Scientist: The target is a PIN domain-containing protein from Acidobacteriota, and the binder is an antibody Fv, a paired heavy-chain and light-chain variable region.
Target sequence: MNIYLDACCLNRLTDDQNQPRIREEAAAVERVFKLVRDGTVQWISSDALADEIDRNPDLERKSGNVALLALASEIIEENDQIAHRAKALHKAGYGVFDALHLACAEAARVDVMLTTDDRFVRKASRGDGRPRVAVRNPLFWSQENSP
Starting Fv, both chains: VH: EVQLQQSGPELVKPGASVKMSCKASGYTFTSFYVHWVKQKPGQGLEWIGYIDPSNGETKYNEKFKGKATLTSDKSSSTAYMELSSLTSEDSAVYYCARGDTMKYWGQGTLVTVSA VL: DIVMTQSPATLSVTPGDRVSLSCRASQSVDFDLHWYRQKSHESPRLLIKYALIRASGIPSRFSGSGSGSDFTLSINSVEPEDVGVYYCQNSYDVPYTFGSGTKLEIK

This is the structural model for those sequences.
């Protein structure tokens, strides 16, 4: 099983844990990384995620996310087909990074894309831009894919 | 490593044609457009057009239609630009660049049109 | 054709200064706007793609902002190596026009 993670999944691990939903999502993301480390799922990432991580002004968070990115089994390069698909998704209402991530996930033909951004999940579930990959919150996805 | 290696400088007479090359390596040639850009000495950048190597489709800046012809060869991973009916206004450095974001650039081909 | 207007034409600064370079499109180009720096006798180098995203290997002092028709490239602490000409370019519609450039100089 191949998965794609966006930056907010990674960031959840270092977000302020004062809110119960954030703690639950962080625990879910940790379960996803356990599956990646033990080889149960393969994380396919992209240079779009690497670029987004590099933008982060918080050096501790950036450093941690760079270390997490090393767990990806593949890092795909954005090509012009990905870029054109991302433009179409952006015109359908996705943010610039969200559109790039979804286009990369589609090009990699992953089984699911995971994000803690519920707006992103809702847009994809409505069919905005006709996504070719399911977009799920790791909280619910990890419950379905745990023993 | 991604590289775009352009052909060497050209000294040509007015009225002639010149065909220059841009050999790509380090990536899947058909996955990215190849753009061509003109820069006259001491001046800015001017977009000429692109070619999609996967199917041979081209788009041109209207200013360069009839002047520039873009082609590519999948088997050699090489893009070409031919400039016809050369005048002194065509004296410039010509760059190839990969993809719509132009992340990788060739080193440029200097064309000098001199009587 | 979409006209890309850059200002100022020349910017003379002292190392350590924060600078902002402006690019204005004659019509909306959404986020299809890229920034390049060209040093003397070199090919242009991509700095920022899609208005906002720093290209890999570009120092964190560079950032991009804006959307639609008004864009800004910011350098939060200019270094001597940043001398060169900065171009914006649209990739929204053919022709993919460049701006006229902003020359960055050190005093």
């Amino acid at each position: 099983m191949n998965i794609y993670l966006d930056a907010c999944c990674l960031n959840r691990l270092t977000d302020d844990q004062n809110q119960p939903r954030i703690r639950e999502e962080a625990a879910a993301v940790e379960r996803v990384f356990k599956l990646v480390r033990d080889g149960t799922v393969q994380w396919i990432s992209s240079d779009a995620l690497a670029d987004e991580i590099d933008r982060n002004p918080d050096l501790e968070r950036k450093s941690g996310n760079v270390a997490l990115l090393a767990l990806a089994s593949e890092i795909i390069e954005e090509n012009d087909q990905i870029a054109h698909r991302a433009k179409a998704l952006h015109k359908a209402g996705y943010g610039v990074f969200d559109a790039l991530h979804l286009a990369c996930a589609e090009a990699a033909r992953v089984d699911v894309m995971l994000t803690t951004d519920d707006r992103f999940v809702r847009k994809a579930s409505r069919g905005d831009g006709r996504p070719r990959v399911a977009v799920r919150n790791p909280l619910f996805w990890s419950q379905e894919n745990s023993p | 490593e991604v590289q775009l290696q352009q052909s060497g400088p050209e000294l040509v007479k007015p009225g002639a044609s010149v065909k220059m090359s841009c050999k790509a390596s380090g990536y899947t040639f058909t996955s990215f457009y190849v753009h061509w850009v003109k820069q006259k000495p001491g001046q800015g950048l001017e977009w000429i057009g692109y070619i999609d190597p996967s199917n041979g489709e081209t788009k041109y800046n209207e200013k360069f239609k009839g002047k520039a012809t873009l082609t590519s060869d999948k088997s050699s991973s090489t893009a070409y630009m031919e400039l016809s009916s050369l005048t002194s206004e065509d004296s410039a450095v010509y760059y190839c660049a990969r993809g719509d974001t132009m992340k990788y650039w060739g080193q440029g081909t200097l064309v000098t049109v001199s009587a | 054709d979409i006209v890309m207007t850059q200002s100022p034409a020349t910017l003379s600064v002292t190392p350590g200064d924060r600078v902002s370079l402006s690019c204005r499109a004659s019509q909306s180009v959404d986020f299809d706007l890229h920034w390049y720096r060209q040093k003397s006798h070199e090919s242009p180098r991509l700095l920022i793609k899609y208005a906002l995203i720093r290209a890999s290997g570009i120092p964190s002092r560079f950032s991009g902002s804006g959307s639609g028709s008004d864009f800004t490239l910011s350098i939060n602490s200019v270094e001597p190596e940043d001398v060169g000409v900065y171009y914006c370019q649209n990739s929204y519609d053919v022709p993919y026009t460049f701006g006229s450039g902003t020359k960055l100089e050190i005093k």
Residues are numbered sequentially along each chain. Where does the starting design sit?

Colleague: On a mostly helical surface of the target. The heavy-chain covers the loop E77, E78 and N79 and runs onto the helix with D80 and H84. The light-chain reaches K87 and H90, then V96 and F97, and a separate helical patch with D51, D54 and R55. That makes a site with many acidic residues, a few basic ones and a small greasy area. Everything we say about binding here, the structures and the outcomes alike, comes from computation and not from measurement.

Scientist: Start with heavy-chain Y33A. Should it be considered a gain-of-binding variant?

Colleague: No, it is predicted to lose binding. In the starting design Y33, in CDR-H1, packs against target D80 and H84, and its backbone hydrogen-bonds to D80. The model of the alanine variant places the binder too uncertainly to read new contacts. Alanine has almost no side chain, so the lost aromatic surface probably matters. The starting design stays the running best.

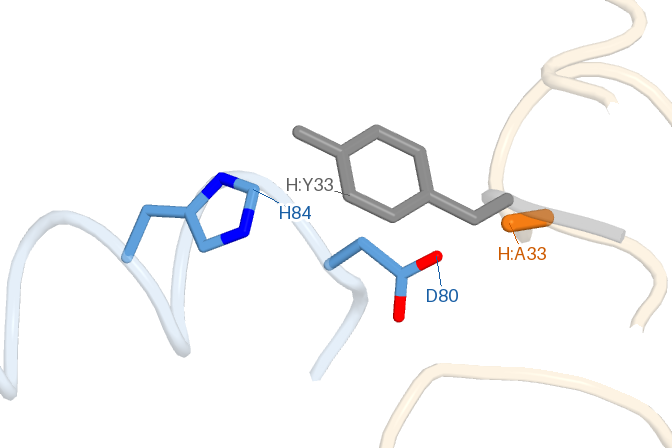
Close-up of heavy-chain Y33A with target residues D80 and H84; the old side chain is gray, the new one orange and the target's residues blue. Here and below, any dashes link polar atoms that lie close in one sampled model; the text goes by what most predictions agree on, which may be fewer bonds.

Scientist: Does light-chain F31D strengthen how the binder holds onto the target?

Colleague: No, binding is predicted to get much weaker. F31, in CDR-L1, lies against target H90 and V96. With aspartate there, the model again gives no trustworthy placement. A likely reason is that a small charged group is a poor replacement for an aromatic ring beside V96. The starting design remains the one to beat.

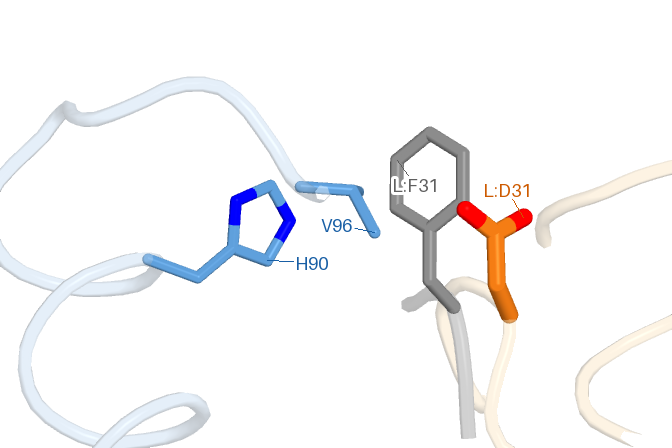
Close-up of light-chain F31D with target residues H90 and V96.

Scientist: Would you keep the light-chain I53P variant or drop it?

Colleague: Drop it; predicted binding suffers. I53, in CDR-L2, packs on target D51 and F97. The proline variant has no reliable modelled interface to compare. Proline restricts the backbone and has a different shape from isoleucine, so either change could be upsetting the loop. The running best is still the starting design.

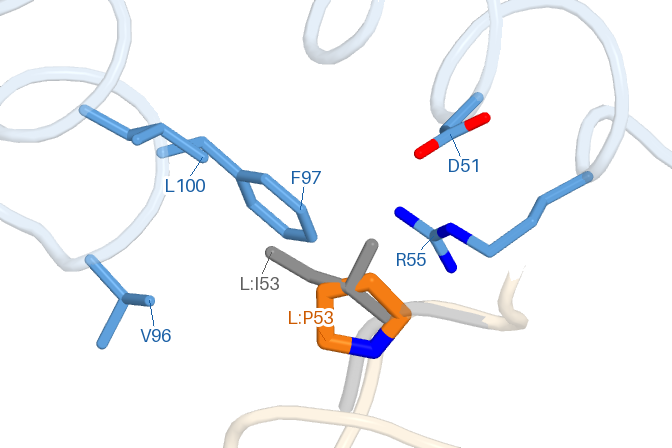
Close-up of light-chain I53P with target residues D51, R55, V96, F97 and L100.

Scientist: Quick sanity check on light-chain Y92D: gain, loss, or wash?

Colleague: Gain, by prediction. Y92, in CDR-L3, makes only marginal contact with target K91. The aspartate forms a salt bridge with K87 instead, and its backbone hydrogen-bonds to the same lysine. Opposite charges meeting is the probable reason. Y92D becomes the running best, and later substitutions build on it.

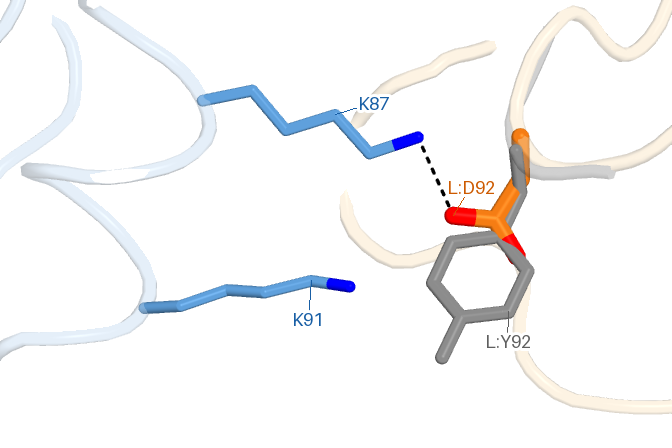
Close-up of light-chain Y92D with target residues K87 and K91.

Scientist: On that background, should light-chain L52R be considered a gain-of-binding variant?

Colleague: No, it is predicted to lose binding. L52, in CDR-L2, has a backbone hydrogen bond to target R55. The arginine hardly meets R55 at all, and two neighbors lose contacts too: I53 its packing on D51, and R54 its salt bridge with D54. Placing one positive charge near another probably pushes this loop away. Y92D alone stays the running best.

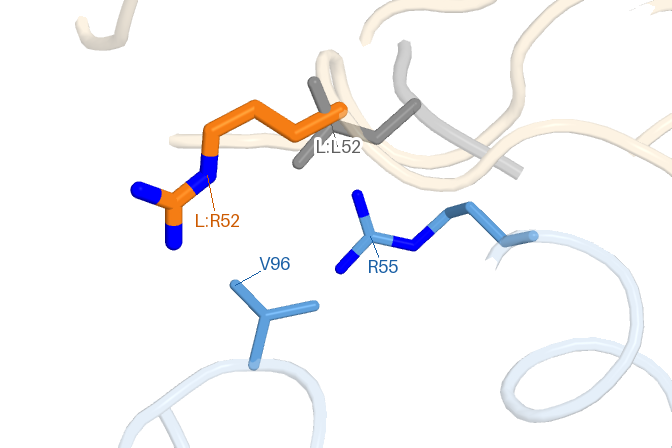
Close-up of light-chain L52R with target residues R55 and V96.

Scientist: Does light-chain D92W, at the position already changed once, strengthen how the binder holds onto the target?

Colleague: No, predicted binding gets weaker. D92 gives up its salt bridge and backbone hydrogen bond to K87, while the tryptophan packs over K87 and K91. The larger surface doesn't seem to make up for the lost negative charge beside lysine. D92 stays in the running best.

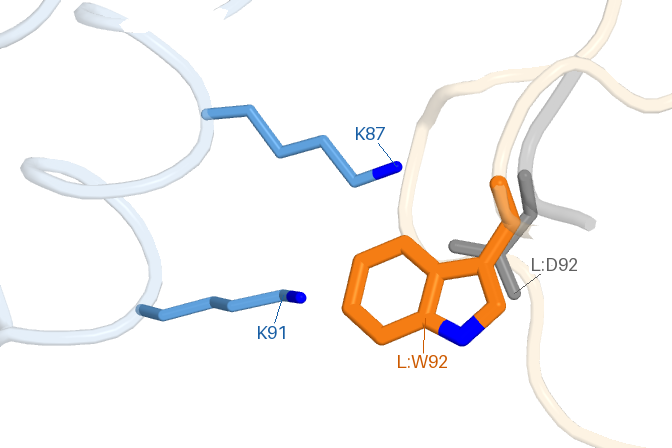
Close-up of light-chain D92W with target residues K87 and K91.

Scientist: Would you keep the heavy-chain D100Y variant or drop it?

Colleague: Keep it; predicted binding improves by a large margin. D100, in CDR-H3, has a backbone hydrogen bond to D80 and another hydrogen bond to H84, but its negative charge sits close to D80's. Tyrosine keeps the backbone bond to D80, and its ring packs on D80, A83 and H84. Removing the like-charge clash while adding aromatic surface is the likely benefit. Contacts also appear elsewhere: heavy-chain S31 and H35 hydrogen-bond to N79 and D80, and light-chain Y50 packs on E78. The running best is now Y92D/D100Y.

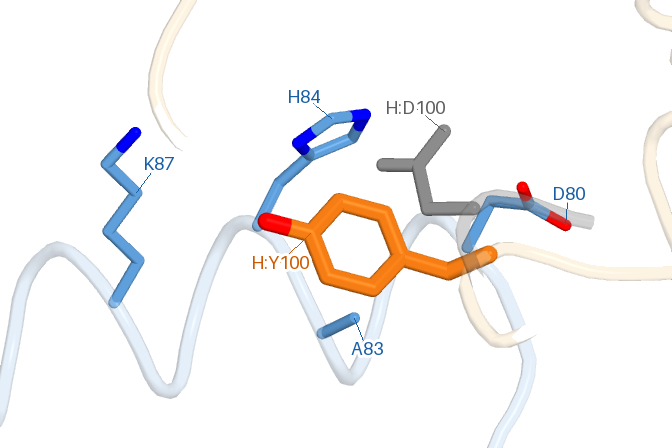
Close-up of heavy-chain D100Y with target residues D80, A83, H84 and K87.

Scientist: Quick sanity check on heavy-chain Y33K, back in CDR-H1: gain, loss, or wash?

Colleague: Loss, by prediction. Y33's backbone hydrogen bond to D80 survives, but the packing on D80 goes. The modelled lysine forms no salt bridge with that aspartate. Nearby, the S31 and H35 hydrogen bonds disappear and Y100 no longer packs on D80, while F32 gains contact with E78. As with alanine, the missing aromatic ring is the likely problem. Y92D/D100Y stays in front.

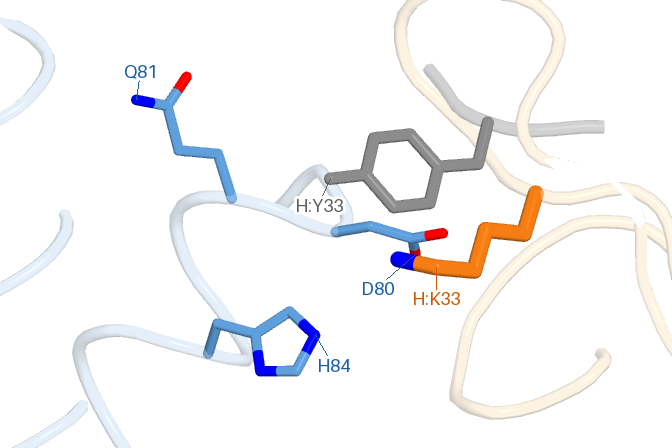
Close-up of heavy-chain Y33K with target residues D80, Q81 and H84.

Scientist: And heavy-chain Y33D: should that be considered a gain-of-binding variant?

Colleague: No, it is predicted to lose binding, and by a lot. The aspartate keeps the backbone hydrogen bond and some packing on D80, but it brings a second negative charge up to D80. The neighboring changes match those seen with lysine, so the like-charge pairing is a plausible reason for the larger drop. Y33 remains in the running best.

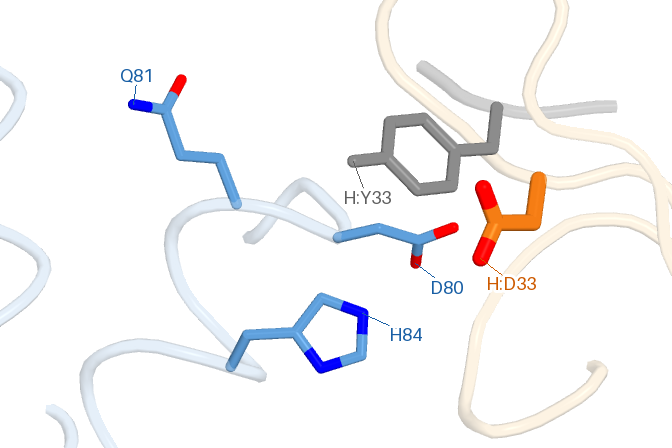
Close-up of heavy-chain Y33D with target residues D80, Q81 and H84.

Scientist: Does light-chain R54K strengthen how the binder holds onto the target?

Colleague: No, predicted binding stays roughly where it was. R54, in CDR-L2, forms a salt bridge with target D54, and lysine forms one too. Both side chains are long and positively charged, which probably explains the tie. With no advantage shown, the substitution isn't carried forward.

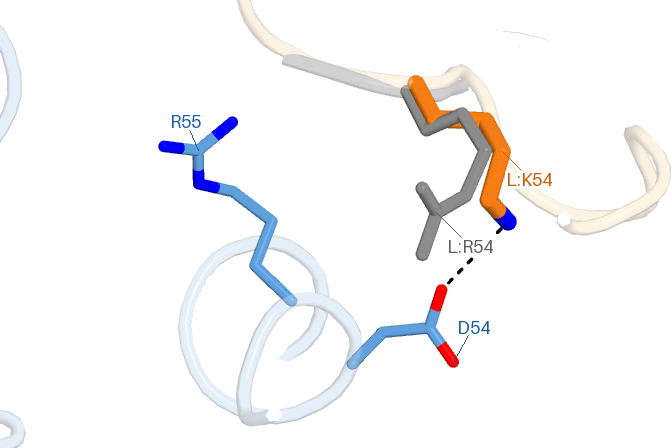
Close-up of light-chain R54K with target residues D54 and R55.

Scientist: Would you keep the light-chain L52F variant or drop it?

Colleague: Keep it; binding is predicted to improve. The backbone hydrogen bond from position 52 to R55 is unchanged, and the new ring packs on R55, V96 and F97, which leucine does not do in the model. More aromatic surface over a partly greasy patch is the likely gain. The running best becomes Y92D/D100Y/L52F.

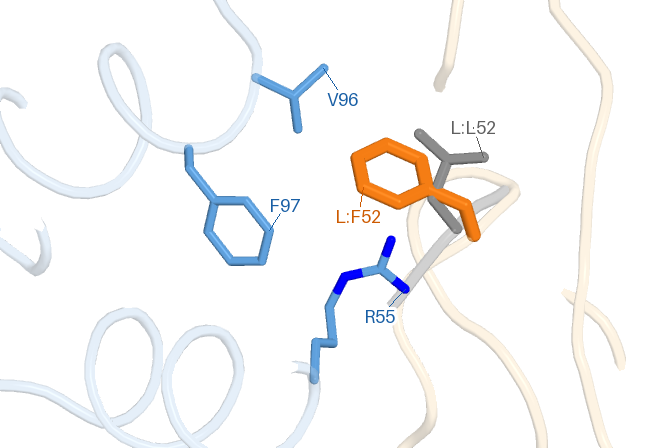
Close-up of light-chain L52F with target residues R55, V96 and F97.

Scientist: Quick sanity check on light-chain Y50N: gain, loss, or wash?

Colleague: Loss, and a large one by prediction. Y50, in CDR-L2, hydrogen-bonds to target E78 and packs on E78 and L100. Asparagine only grazes E78. Heavy-chain Y100 shifts its contacts toward E78 but leaves H84, and light-chain D32 drops its packing on K87. Asparagine is probably too small to span what tyrosine covers. The running best is unchanged.

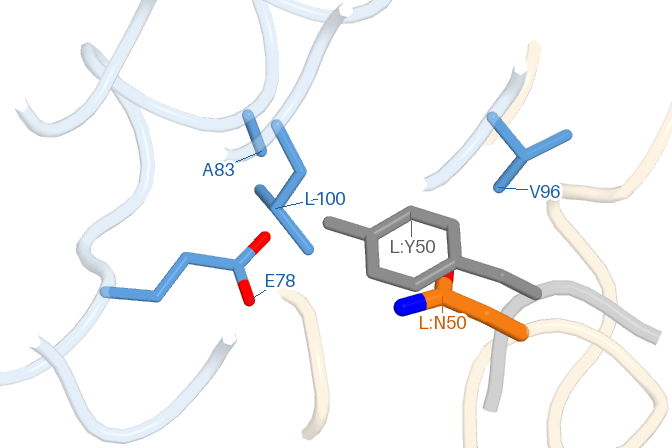
Close-up of light-chain Y50N with target residues E78, A83, V96 and L100.

Scientist: Light-chain F31D comes up again, now on the improved background. Should it be considered a gain-of-binding variant here?

Colleague: No, predicted binding is neutral this time. D31 hydrogen-bonds to H90 and still touches V96, where F31 packs on both. Around it, D30 trades its hydrogen bond to H90 for a salt bridge with K91, and Y50 adds packing on V96. Those new contacts may offset the lost ring. The same substitution looked far worse on the starting design, and the contacts don't settle which later change makes it tolerable. F31 stays.

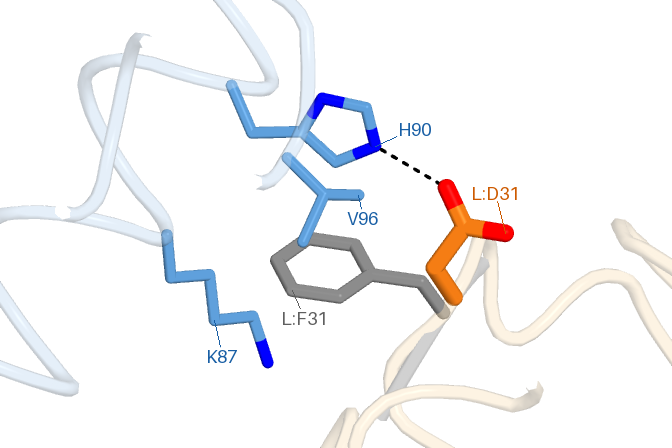
Close-up of light-chain F31D on the later background with target residues K87, H90 and V96.

Scientist: Does light-chain D30E strengthen how the binder holds onto the target?

Colleague: No, it is predicted to leave binding about the same. D30, in CDR-L1, hydrogen-bonds to H90; glutamate does likewise and packs on it as well. D32 loses its packing on K87. Keeping the negative charge and the H90 bond probably accounts for the small effect. D30 stays in the running best.

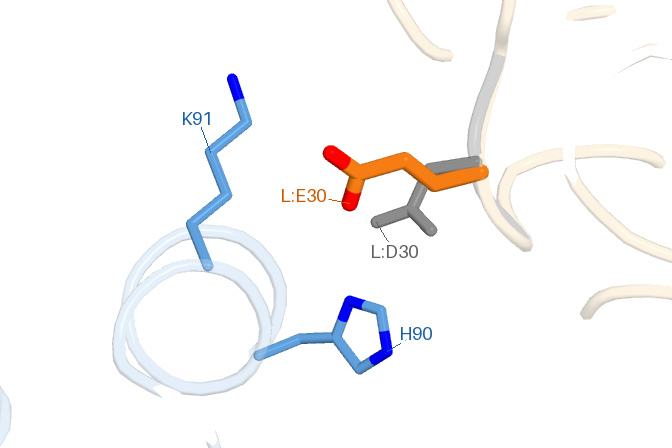
Close-up of light-chain D30E with target residues H90 and K91.

Scientist: Would you keep the light-chain F52Q variant or drop it?

Colleague: Drop it; predicted binding suffers. Glutamine retains the backbone hydrogen bond to R55 but loses all of F52's packing on R55, V96 and F97. D32's packing on K87 goes as well. A polar, non-aromatic side chain is probably a poor match for this patch. F52 remains.

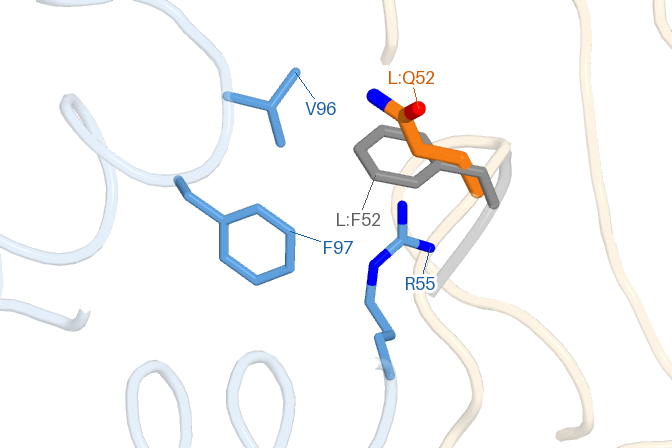
Close-up of light-chain F52Q with target residues R55, V96 and F97.

Scientist: Quick sanity check on heavy-chain F32L: gain, loss, or wash?

Colleague: Loss, with a large predicted drop. F32, in CDR-H1, packs on E77 and N79; leucine keeps only N79. Light-chain D32 again loses its packing on K87, but D30E shows the same loss without a penalty, so that alone is an unlikely cause. Leucine is greasy but lacks the flat ring, which may be what this loop needs. The running best holds.

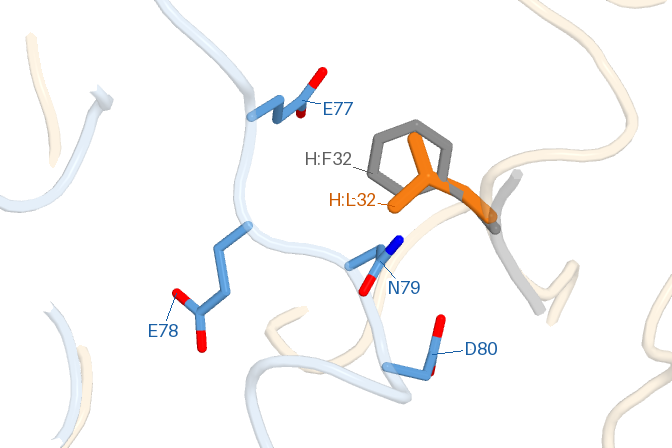
Close-up of heavy-chain F32L with target residues E77, E78, N79 and D80.

Scientist: Last, heavy-chain R98Y. Should it be considered a gain-of-binding variant?

Colleague: No, it is predicted to lose binding. R98, in CDR-H3, forms a salt bridge with E77, and tyrosine replaces it with a hydrogen bond. Giving up the positive charge opposite an acidic residue is the likely cost. R98 stays.

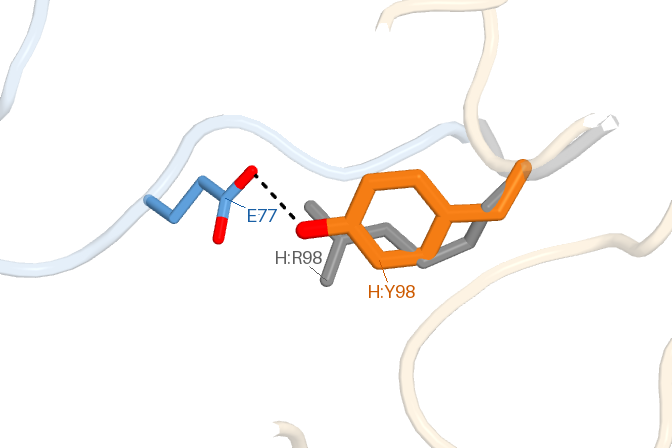
Close-up of heavy-chain R98Y with target residue E77.

Scientist: So which design finishes on top?

Colleague: The overall best is light-chain Y92D and L52F with heavy-chain D100Y, predicted to bind far better than the starting design.
Final Fv, both chains: VH: EVQLQQSGPELVKPGASVKMSCKASGYTFTSFYVHWVKQKPGQGLEWIGYIDPSNGETKYNEKFKGKATLTSDKSSSTAYMELSSLTSEDSAVYYCARGYTMKYWGQGTLVTVSA VL: DIVMTQSPATLSVTPGDRVSLSCRASQSVDFDLHWYRQKSHESPRLLIKYAFIRASGIPSRFSGSGSGSDFTLSINSVEPEDVGVYYCQNSDDVPYTFGSGTKLEIK

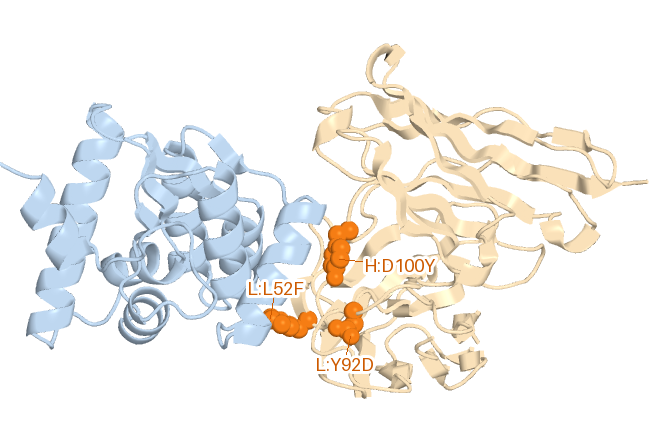
The whole final complex, with the target pale blue, the binder pale orange and the side chains that differ from the start as orange spheres.

Scientist: What does this target want from a binder, then?

Colleague: The predictions favor aromatic side chains at the center. Around D80 and H84, heavy-chain Y33 and Y100 do that work: alanine, lysine and aspartate all fall short at 33, and tyrosine beats aspartate at 100. Heavy-chain F32 belongs against E77 and N79, and light-chain Y50 against E78 and L100.

Scientist: And the charges?

Colleague: They should oppose the target's. Heavy-chain R98 suits E77, light-chain D92 suits K87, and at light-chain 54 either arginine or lysine suits D54. At light-chain 30, aspartate and glutamate both serve H90. What to avoid is a negative charge crowding D80, or a positive one at light-chain 52 beside R55.

Scientist: That leaves the greasy patch.

Colleague: Phenylalanine at light-chain 52 is favored over leucine and glutamine there, covering R55, V96 and F97. Next to it, I53 is better left alone than changed to proline. Light-chain 31 is the open question: aspartate looks very costly on the starting design and harmless on the later one, so its need for an aromatic ring seems to depend on the rest of the interface.